The starting design was a 90-residue minibinder that lay against several strands and loops of its target, a putative conserved secreted protein from an unclassified Synechococcus.

Target sequence: MLALLASALVSLGEQDAWTNCLYNNKSIACRRQFLCTEAPCGVFKLEWIDGLSDVFTLQRPGVAKNVGFYSDSRGGEWMLRGYAGSFALKNLQNHNTIIFAMTLSQCRTSGLSDLCE

Starting binder: GYEIMMKPNNPDYSGIILRIDKEDDDKARIHITTNKDDEQIEIDPVEVKKDDSPETIIDKIAKAIKDKLGVDVDAEVDNWEDNDIGISIN

Predicted structure:
Amino acid sequence: MLALLASALVSLGEQDAWTNCLYNNKSIACRRQFLCTEAPCGVFKLEWIDGLSDVFTLQRPGVAKNVGFYSDSRGGEWMLRGYAGSFALKNLQNHNTIIFAMTLSQCRTSGLSDLCE
Amino acid sequence: GYEIMMKPNNPDYSGIILRIDKEDDDKARIHITTNKDDEQIEIDPVEVKKDDSPETIIDKIAKAIKDKLGVDVDAEVDNWEDNDIGISIN
């Protein structure tokens, strides 16, 4: 009776539902998956309904309220701004812009909880 | 330029997402969505003019949301680089 050690699992971050998102002002469904189990979570995956995805990693907090600076998996640098569960993620080099949202309740329990106000 | 960020005064709704559909050089249509309980809700789009102030645009959007959902919104304007209608968040 020694199977107990095999059942210890590390919880992965939550994945939210498909929601309406914007990429450069064009509607496309996306969802977030936080890749850590503790808040604040510095790593999240953004998955698009067409099967493409990016992973964003927090590099540093911003000076302004509700701002963080993230890198993507290709070395792109992005500024993330949050306001009451709405988020704008802007590429600092080419100005590509991603908009996504969650409810304020979801935001406060998410890996982006420090950006919800 | 500027961005308009809108917060519903009901925590069960997501932040407001605004999508701009430019109709001609002088006017655009703003498409408004939010979510509740993982259900996407579309609000009737609003017409805005190139010369509308951020406050006028906010008032039009807030009225559309109030009319459809009975929900008040707060807004924040964040000045940014361009002078185009820079509506991106909520």

All the structures and binding outcomes here came from computation, and none was measured.

The binder's Ile17, on its second strand, sat in a hydrophobic patch formed by the target's Leu22, Ile99, Phe100 and Ala101. Nearby, the backbones of binder Ile16 and Ile20 hydrogen-bonded to target Ser86 and Asn25, and binder Thr33 bonded to target Asn20. The binder loop carrying Pro11 and Ser14 ran along target residues 101 to 105. Elsewhere, the binder's Met5, Lys7 and Glu76 gathered around target Tyr83, while its Asp78 paired with target Arg81 and its Trp80 rested on target Met79 and Lys90.

Each step began from the best design so far, called the parent sequence.

## Step 1: Position 59

Changing aspartate 59 to glutamate seemingly left predicted affinity about the same. Neither side chain made a lasting contact with the target from this position on the binder's helix, which probably explains why an extra methylene mattered little. The starting design remained the parent sequence.

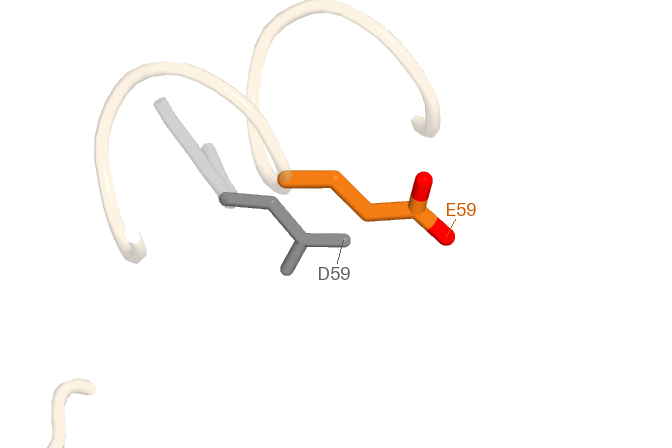
Aspartate 59 to glutamate, with the old side chain gray and the new one orange; target residues, blue in the close-ups, are too distant to appear here. The close-ups each come from a single predicted structure, whose polar contacts are dashed; the text goes by what most predictions agree on, which may be fewer bonds.

## Step 2: Positions 13, 18 and 76

When tyrosine 13 to arginine, leucine 18 to aspartate and glutamate 76 to proline went into the binder, predicted affinity fell sharply. Tyr13 and Leu18 had only grazed the target, while Glu76 had leaned on target Tyr83. The variant could not be placed reliably and was dropped. A charge in one strand and a proline in another may have disturbed the binder's sheet.

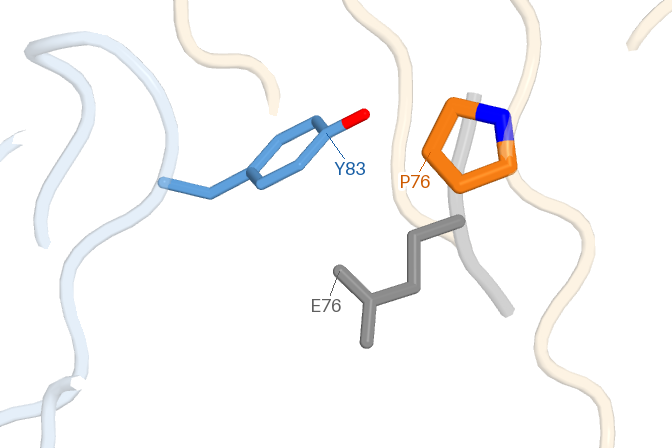
Glutamate 76 to proline, overlaid on the parent's pose beside target Tyr83.

## Step 3: Position 78

For aspartate 78 to phenylalanine, predicted binding was higher. The salt bridge from the binder's sixth strand to target Arg81 gave way to a ring lying against that same arginine, and the binder shifted. Arginine's flat guanidinium group makes a good partner for aromatic rings, which may explain the gain. This variant became the parent sequence.

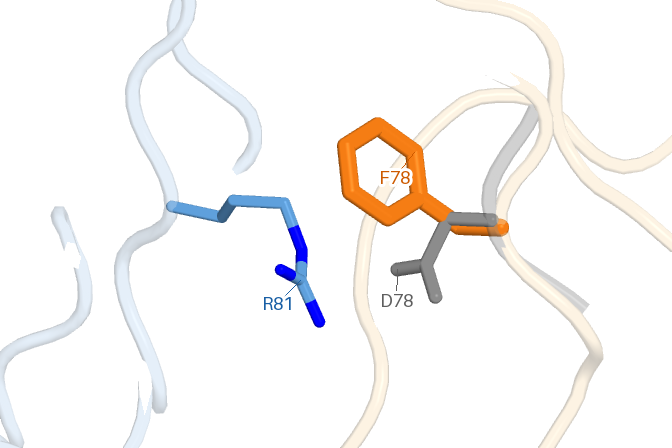
Aspartate 78 to phenylalanine, with target Arg81.

## Step 4: Positions 76, 80 and 81

The variant with glutamate 76 to leucine, tryptophan 80 to glutamate and glutamate 81 to glycine had higher predicted affinity than its parent. Leu76 kept the contact with target Tyr83, plausibly offering the ring a better nonpolar surface. In the following binder loop, Glu80 gave up the tryptophan's contact with target Lys90, and position 81 had no lasting contact before or after.

The binder shifted again, and its Glu3 gained salt bridges to target Arg81 and Lys90. No single substitution could be credited, and all three were carried forward.

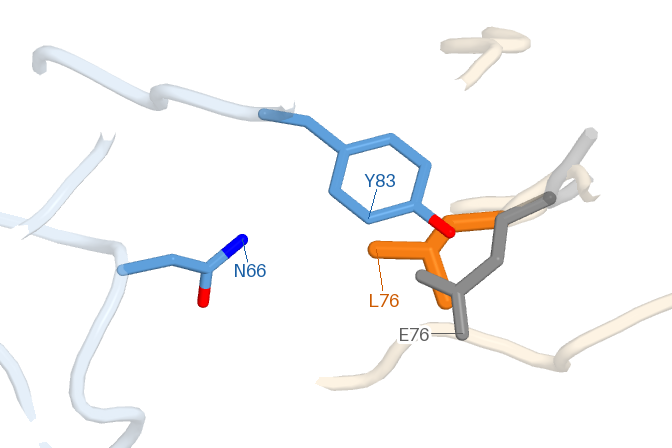
Glutamate 76 to leucine, with target Asn66 and Tyr83.

## Step 5: Positions 13, 16 and 17

With tyrosine 13 to leucine, isoleucine 16 to glutamate and isoleucine 17 to proline in the binder, computed affinity dropped steeply. No dependable pose emerged, and the parent sequence stayed. Ile17 had covered the hydrophobic patch around target Leu22 and Ile99, and proline would be expected to fill it poorly and distort the strand. The new charge at binder position 16 was another suspect.

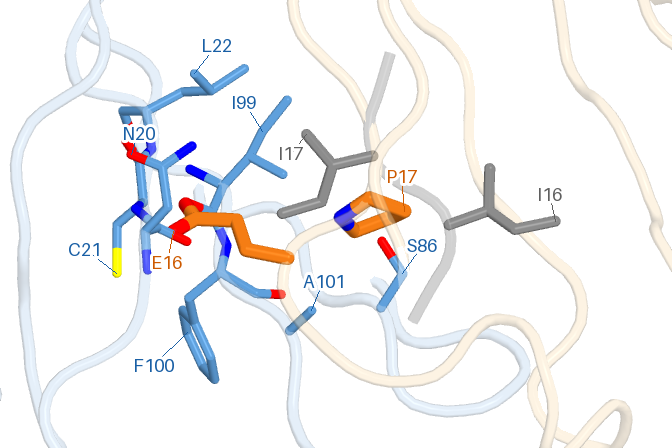
Isoleucine 17 to proline and isoleucine 16 to glutamate, overlaid on the parent's pose near target Leu22, Ser86, Ile99, Phe100 and Ala101.

## Step 6: Positions 19, 35 and 78

For arginine 19 to proline, asparagine 35 to glutamate and phenylalanine 78 to glutamate, modelled binding was far lower. The original residues had rested on target Leu22 and Asn25, on Thr103, and on Arg81, respectively. The variant lacked a trustworthy placement and was discarded. Proline, which has no backbone NH, may have disrupted the second strand, though its effect was not isolated.

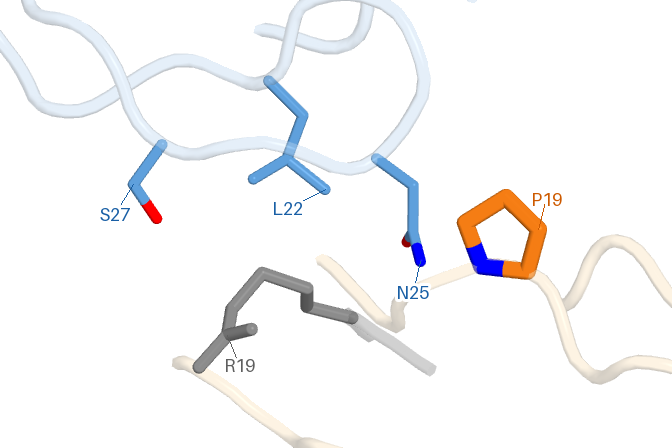
Arginine 19 to proline, overlaid on the parent's pose with target Leu22, Asn25 and Ser27.

## Step 7: Positions 6, 14 and 83

The variant combining methionine 6 to serine, serine 14 to threonine and asparagine 83 to serine had much lower predicted affinity. Binder Ser14 had hydrogen-bonded to the backbone of target Met102 and Leu104, where an added methyl group might not fit. Binder Met6 and Asn83 had only brushed the target, but could have contributed too. The variant's position was uncertain, and it was not kept.

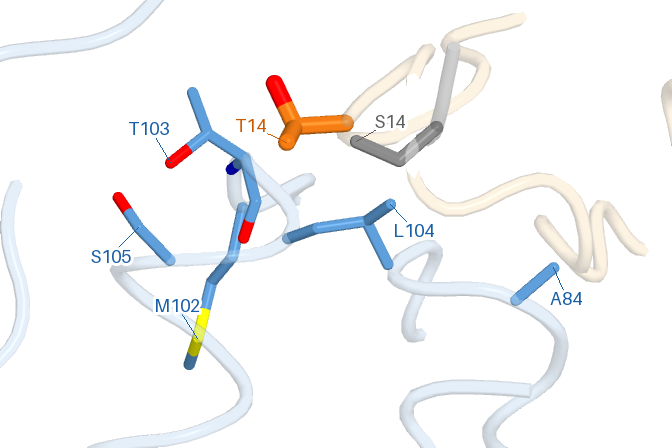
Serine 14 to threonine, overlaid on the parent's pose with target Ala84 and Met102 through Ser105.

## Step 8: Positions 38, 59 and 78

When aspartate 38 to glycine, aspartate 59 to glutamate and phenylalanine 78 to aspartate were introduced, predicted affinity rose. Binder loop position 38 traded a glancing contact with target Thr103 for one with Ala17. Glu59 had no lasting partner, and the restored Asp78 did not recover its salt bridge to target Arg81.

As the pose shifted, binder Glu3 lost both salt bridges and binder Met5 left target Arg81, but binder Pro11 gained backbone hydrogen bonds with target Leu104 and Ser105. Perhaps this seating outweighed the losses. All three substitutions entered the parent sequence, so a phenylalanine that had helped earlier proved dispensable in this combination.

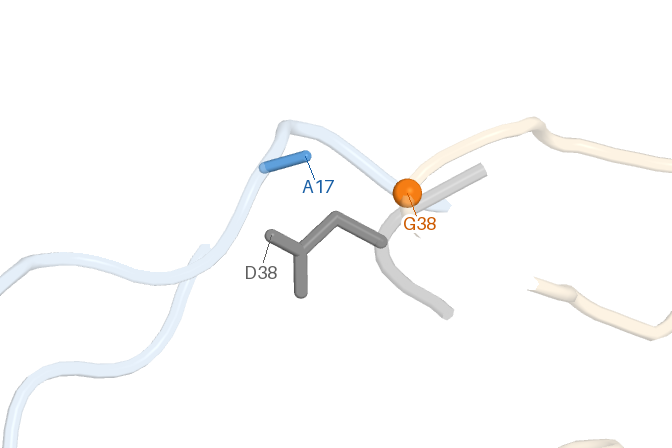
Aspartate 38 to glycine near target Ala17, with the old binder overlaid on the new pose.

## Step 9: Positions 17, 20 and 33

For isoleucine 17 to methionine, isoleucine 20 to proline and threonine 33 to glycine, computed binding was far lower. These strand residues had supplied the central hydrophobic contact and hydrogen bonds to target Asn25 and Asn20. Methionine is still nonpolar, but proline and glycine both tend to weaken sheets, and glycine also removed a hydroxyl. No convincing complex formed, and the set was rejected.

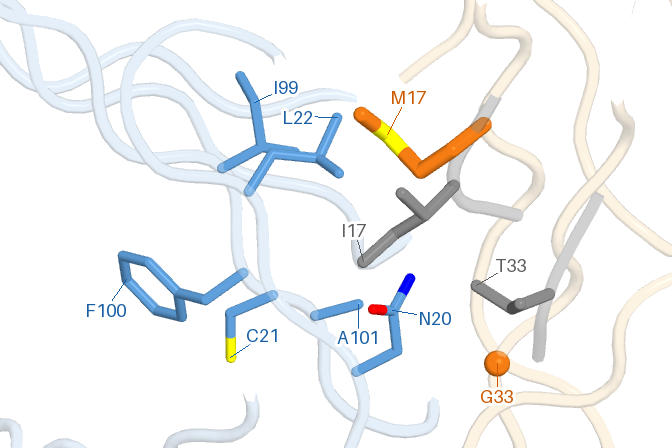
Isoleucine 17 to methionine and threonine 33 to glycine, overlaid on the parent's pose near target Asn20, Leu22 and Ile99.

## Step 10: Positions 7, 82 and 84

With lysine 7 to glutamate, aspartate 82 to serine and aspartate 84 to asparagine, predicted affinity was far below the parent's. Binder Lys7 had lain against target Tyr83 and Ala84 and paired with Glu117. Binder Asp84 had paired with target Lys90, and the Asp82 backbone had bonded to target Arg81. Reversing one paired charge and neutralizing the other probably cost both salt bridges, although there was no reliable pose to confirm it. Nothing was carried forward.

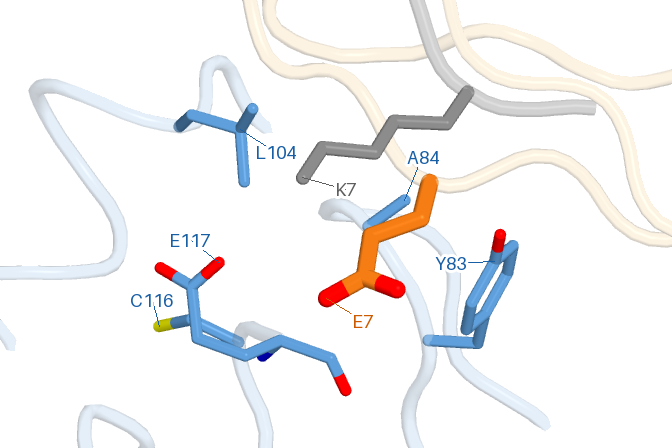
Lysine 7 to glutamate, overlaid on the parent's pose near target Tyr83, Ala84 and Glu117.

## Step 11: Position 16

When isoleucine 16 to glutamate went in alone, modelled affinity plunged. The variant had no clear placement and was set aside. Ile16 had bonded to target Ser86 through its backbone, which glutamate could also do, so that contact does not explain the loss. The nonpolar side chain may have held this binder loop in shape.

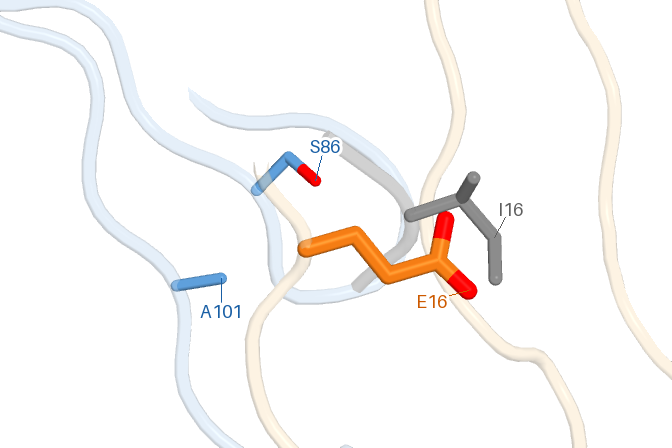
Isoleucine 16 to glutamate, overlaid on the parent's pose with target Ser86 and Ala101.

## Step 12: Position 6

For methionine 6 to isoleucine, predicted binding was much lower. Met6, on the binder's first strand, had only skimmed target Tyr83 and Ala84, so its contacts say little about why the variant could not be placed. The binder's own packing may have needed a long, unbranched, nonpolar side chain. Methionine stayed.

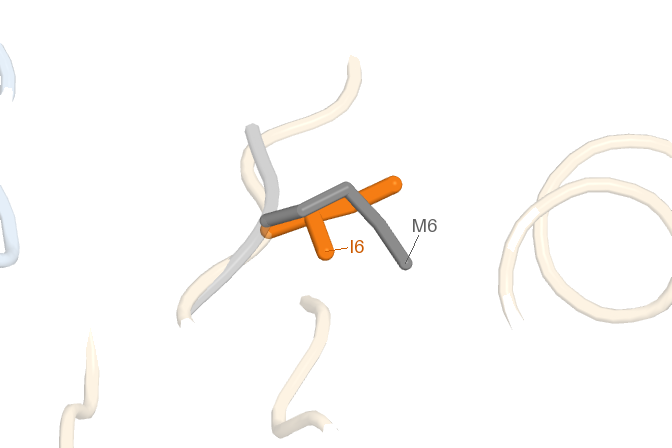
Methionine 6 to isoleucine, overlaid on the parent's pose with no target residue near enough to draw.

## Step 13: Positions 6, 12 and 13

The variant carrying methionine 6 to arginine, aspartate 12 to leucine and tyrosine 13 to asparagine had far lower computed affinity. Binder Asp12 had hydrogen-bonded to target Ser105, which a leucine side chain cannot do, and Tyr13 had lightly touched target Thr103 and Leu104. Given the previous step, losing Met6 might have been enough. The pose was unresolved, and the parent sequence stood.

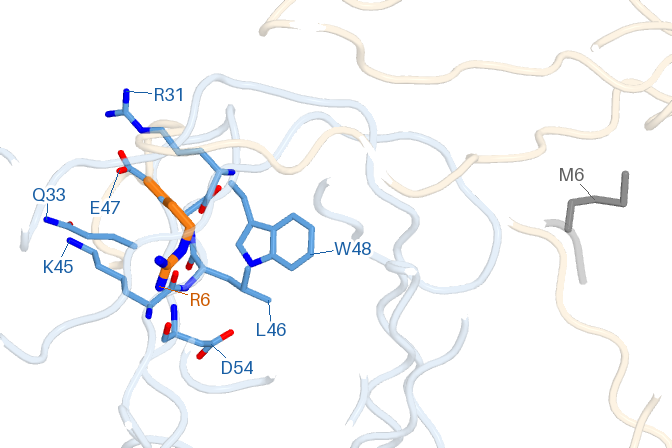
Methionine 6 to arginine, overlaid on the parent's pose with target residues including Arg31, Glu47 and Trp48.

## Step 14: Positions 5, 83 and 85

When methionine 5 to phenylalanine, asparagine 83 to histidine and isoleucine 85 to methionine were put in, predicted affinity fell a long way. Binder Ile85 had nestled among target Arg81, Gly82, Tyr83, Ser86 and Ala88, with binder Asn83 also against Arg81. Neither replacement kept a stable contact, and position 5 moved from target Tyr83 to Ala84.

In the shifted pose, binder Lys7 also left Tyr83, and Pro11 lost its bonds to the backbone of target Leu104 and Ser105. This suggested that packing around Tyr83 helped seat the rest of the binder. The variant was dropped.

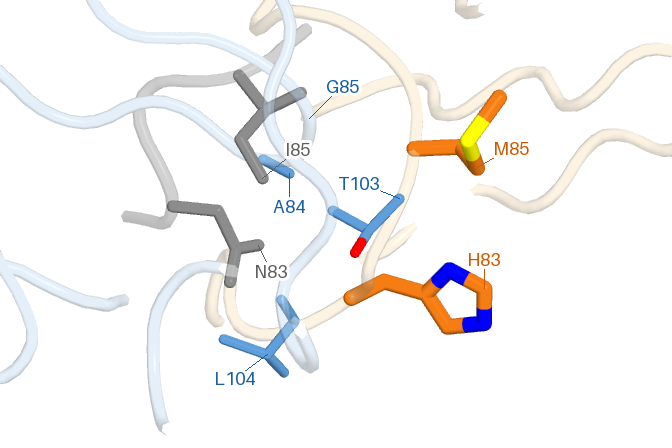
Isoleucine 85 to methionine and asparagine 83 to histidine, with the old binder overlaid on the new pose near target Ala84, Gly85, Thr103 and Leu104.

## Step 15: Positions 13, 17 and 19

For tyrosine 13 to phenylalanine, isoleucine 17 to lysine and arginine 19 to lysine, modelled binding was far lower. The likeliest cause was the charge replacing Ile17 on the target's hydrophobic patch, though binder Arg19's hydrogen bond to target Ser27 was also at risk. The variant found no credible pose and was not retained.

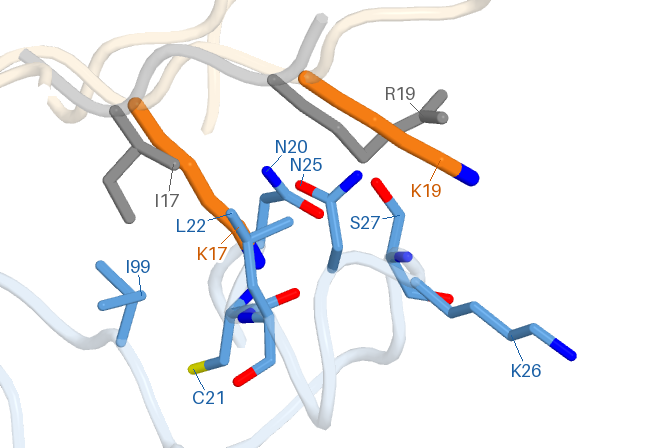
Isoleucine 17 to lysine and arginine 19 to lysine, overlaid on the parent's pose near target Leu22, Asn25, Ser27 and Ile99.

## Step 16: Positions 13, 17 and 33

Combining tyrosine 13 to glutamate, isoleucine 17 to asparagine and threonine 33 to tyrosine gave much lower predicted affinity than the parent's. Asparagine offered a polar amide to the nonpolar patch, and a bulky ring replaced the small threonine that had bonded to target Asn20. Either could have hurt, but without a dependable pose this remained an inference. The parent sequence was unchanged.

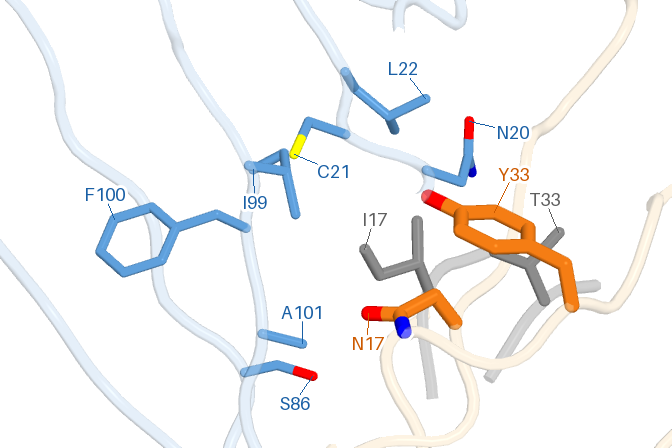
Isoleucine 17 to asparagine and threonine 33 to tyrosine, overlaid on the parent's pose near target Asn20, Leu22, Ile99 and Phe100.

## Step 17: Position 14

When serine 14 to aspartate went into the binder, computed affinity fell sharply. Ser14 had fitted against target Met102 and Thr103, where a larger, charged group would probably be crowded and partly cut off from water. The variant could not be positioned with any certainty, and serine stayed.

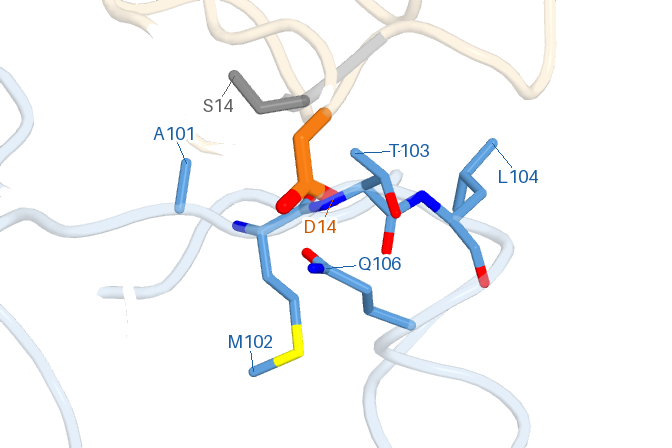
Serine 14 to aspartate, overlaid on the parent's pose with target Ala101 through Leu104 and Gln106.

## The resulting design

The best design was the one from step 8, predicted to bind far better than the start. It carried aspartate 38 to glycine, aspartate 59 to glutamate, glutamate 76 to leucine, tryptophan 80 to glutamate and glutamate 81 to glycine.

Final binder: GYEIMMKPNNPDYSGIILRIDKEDDDKARIHITTNKDGEQIEIDPVEVKKDDSPETIIEKIAKAIKDKLGVDVDALVDNEGDNDIGISIN

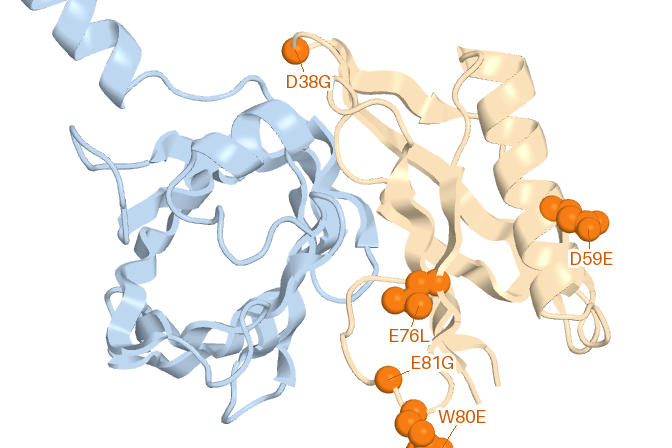
The final complex, with the target pale blue, the binder pale orange and side chains that differ from the start as orange spheres.

The predictions favored a binder that covered two target surfaces with largely nonpolar side chains. Binder Ile17 served the patch of Leu22, Ile99, Phe100 and Ala101, while binder Met5, Leu76, Ile85 and Lys7 surrounded Tyr83. The favored design also matched charges, with binder Lys7 opposite target Glu117 and binder Asp84 opposite target Lys90.

Hydrogen bonds completed the fit. The binder's Pro11, Asp12 and Gly15 bonded along target residues 102 to 105, with a small serine at position 14 between them. Its Arg19, Ile20 backbone, Thr33 and Gln40 engaged target Ser27, Asn25 and Asn20. Most of these roles were inferred from contacts and grouped substitutions.

The clearest things to avoid, each tested alone, were aspartate at binder position 14, glutamate at 16 and isoleucine in place of Met6. The predictions also disfavored every combination that put proline in a strand or replaced Ile17. Their gains came with changes around positions 38 and 76 to 81, while the binder's first two strands and the loop between them stayed intact.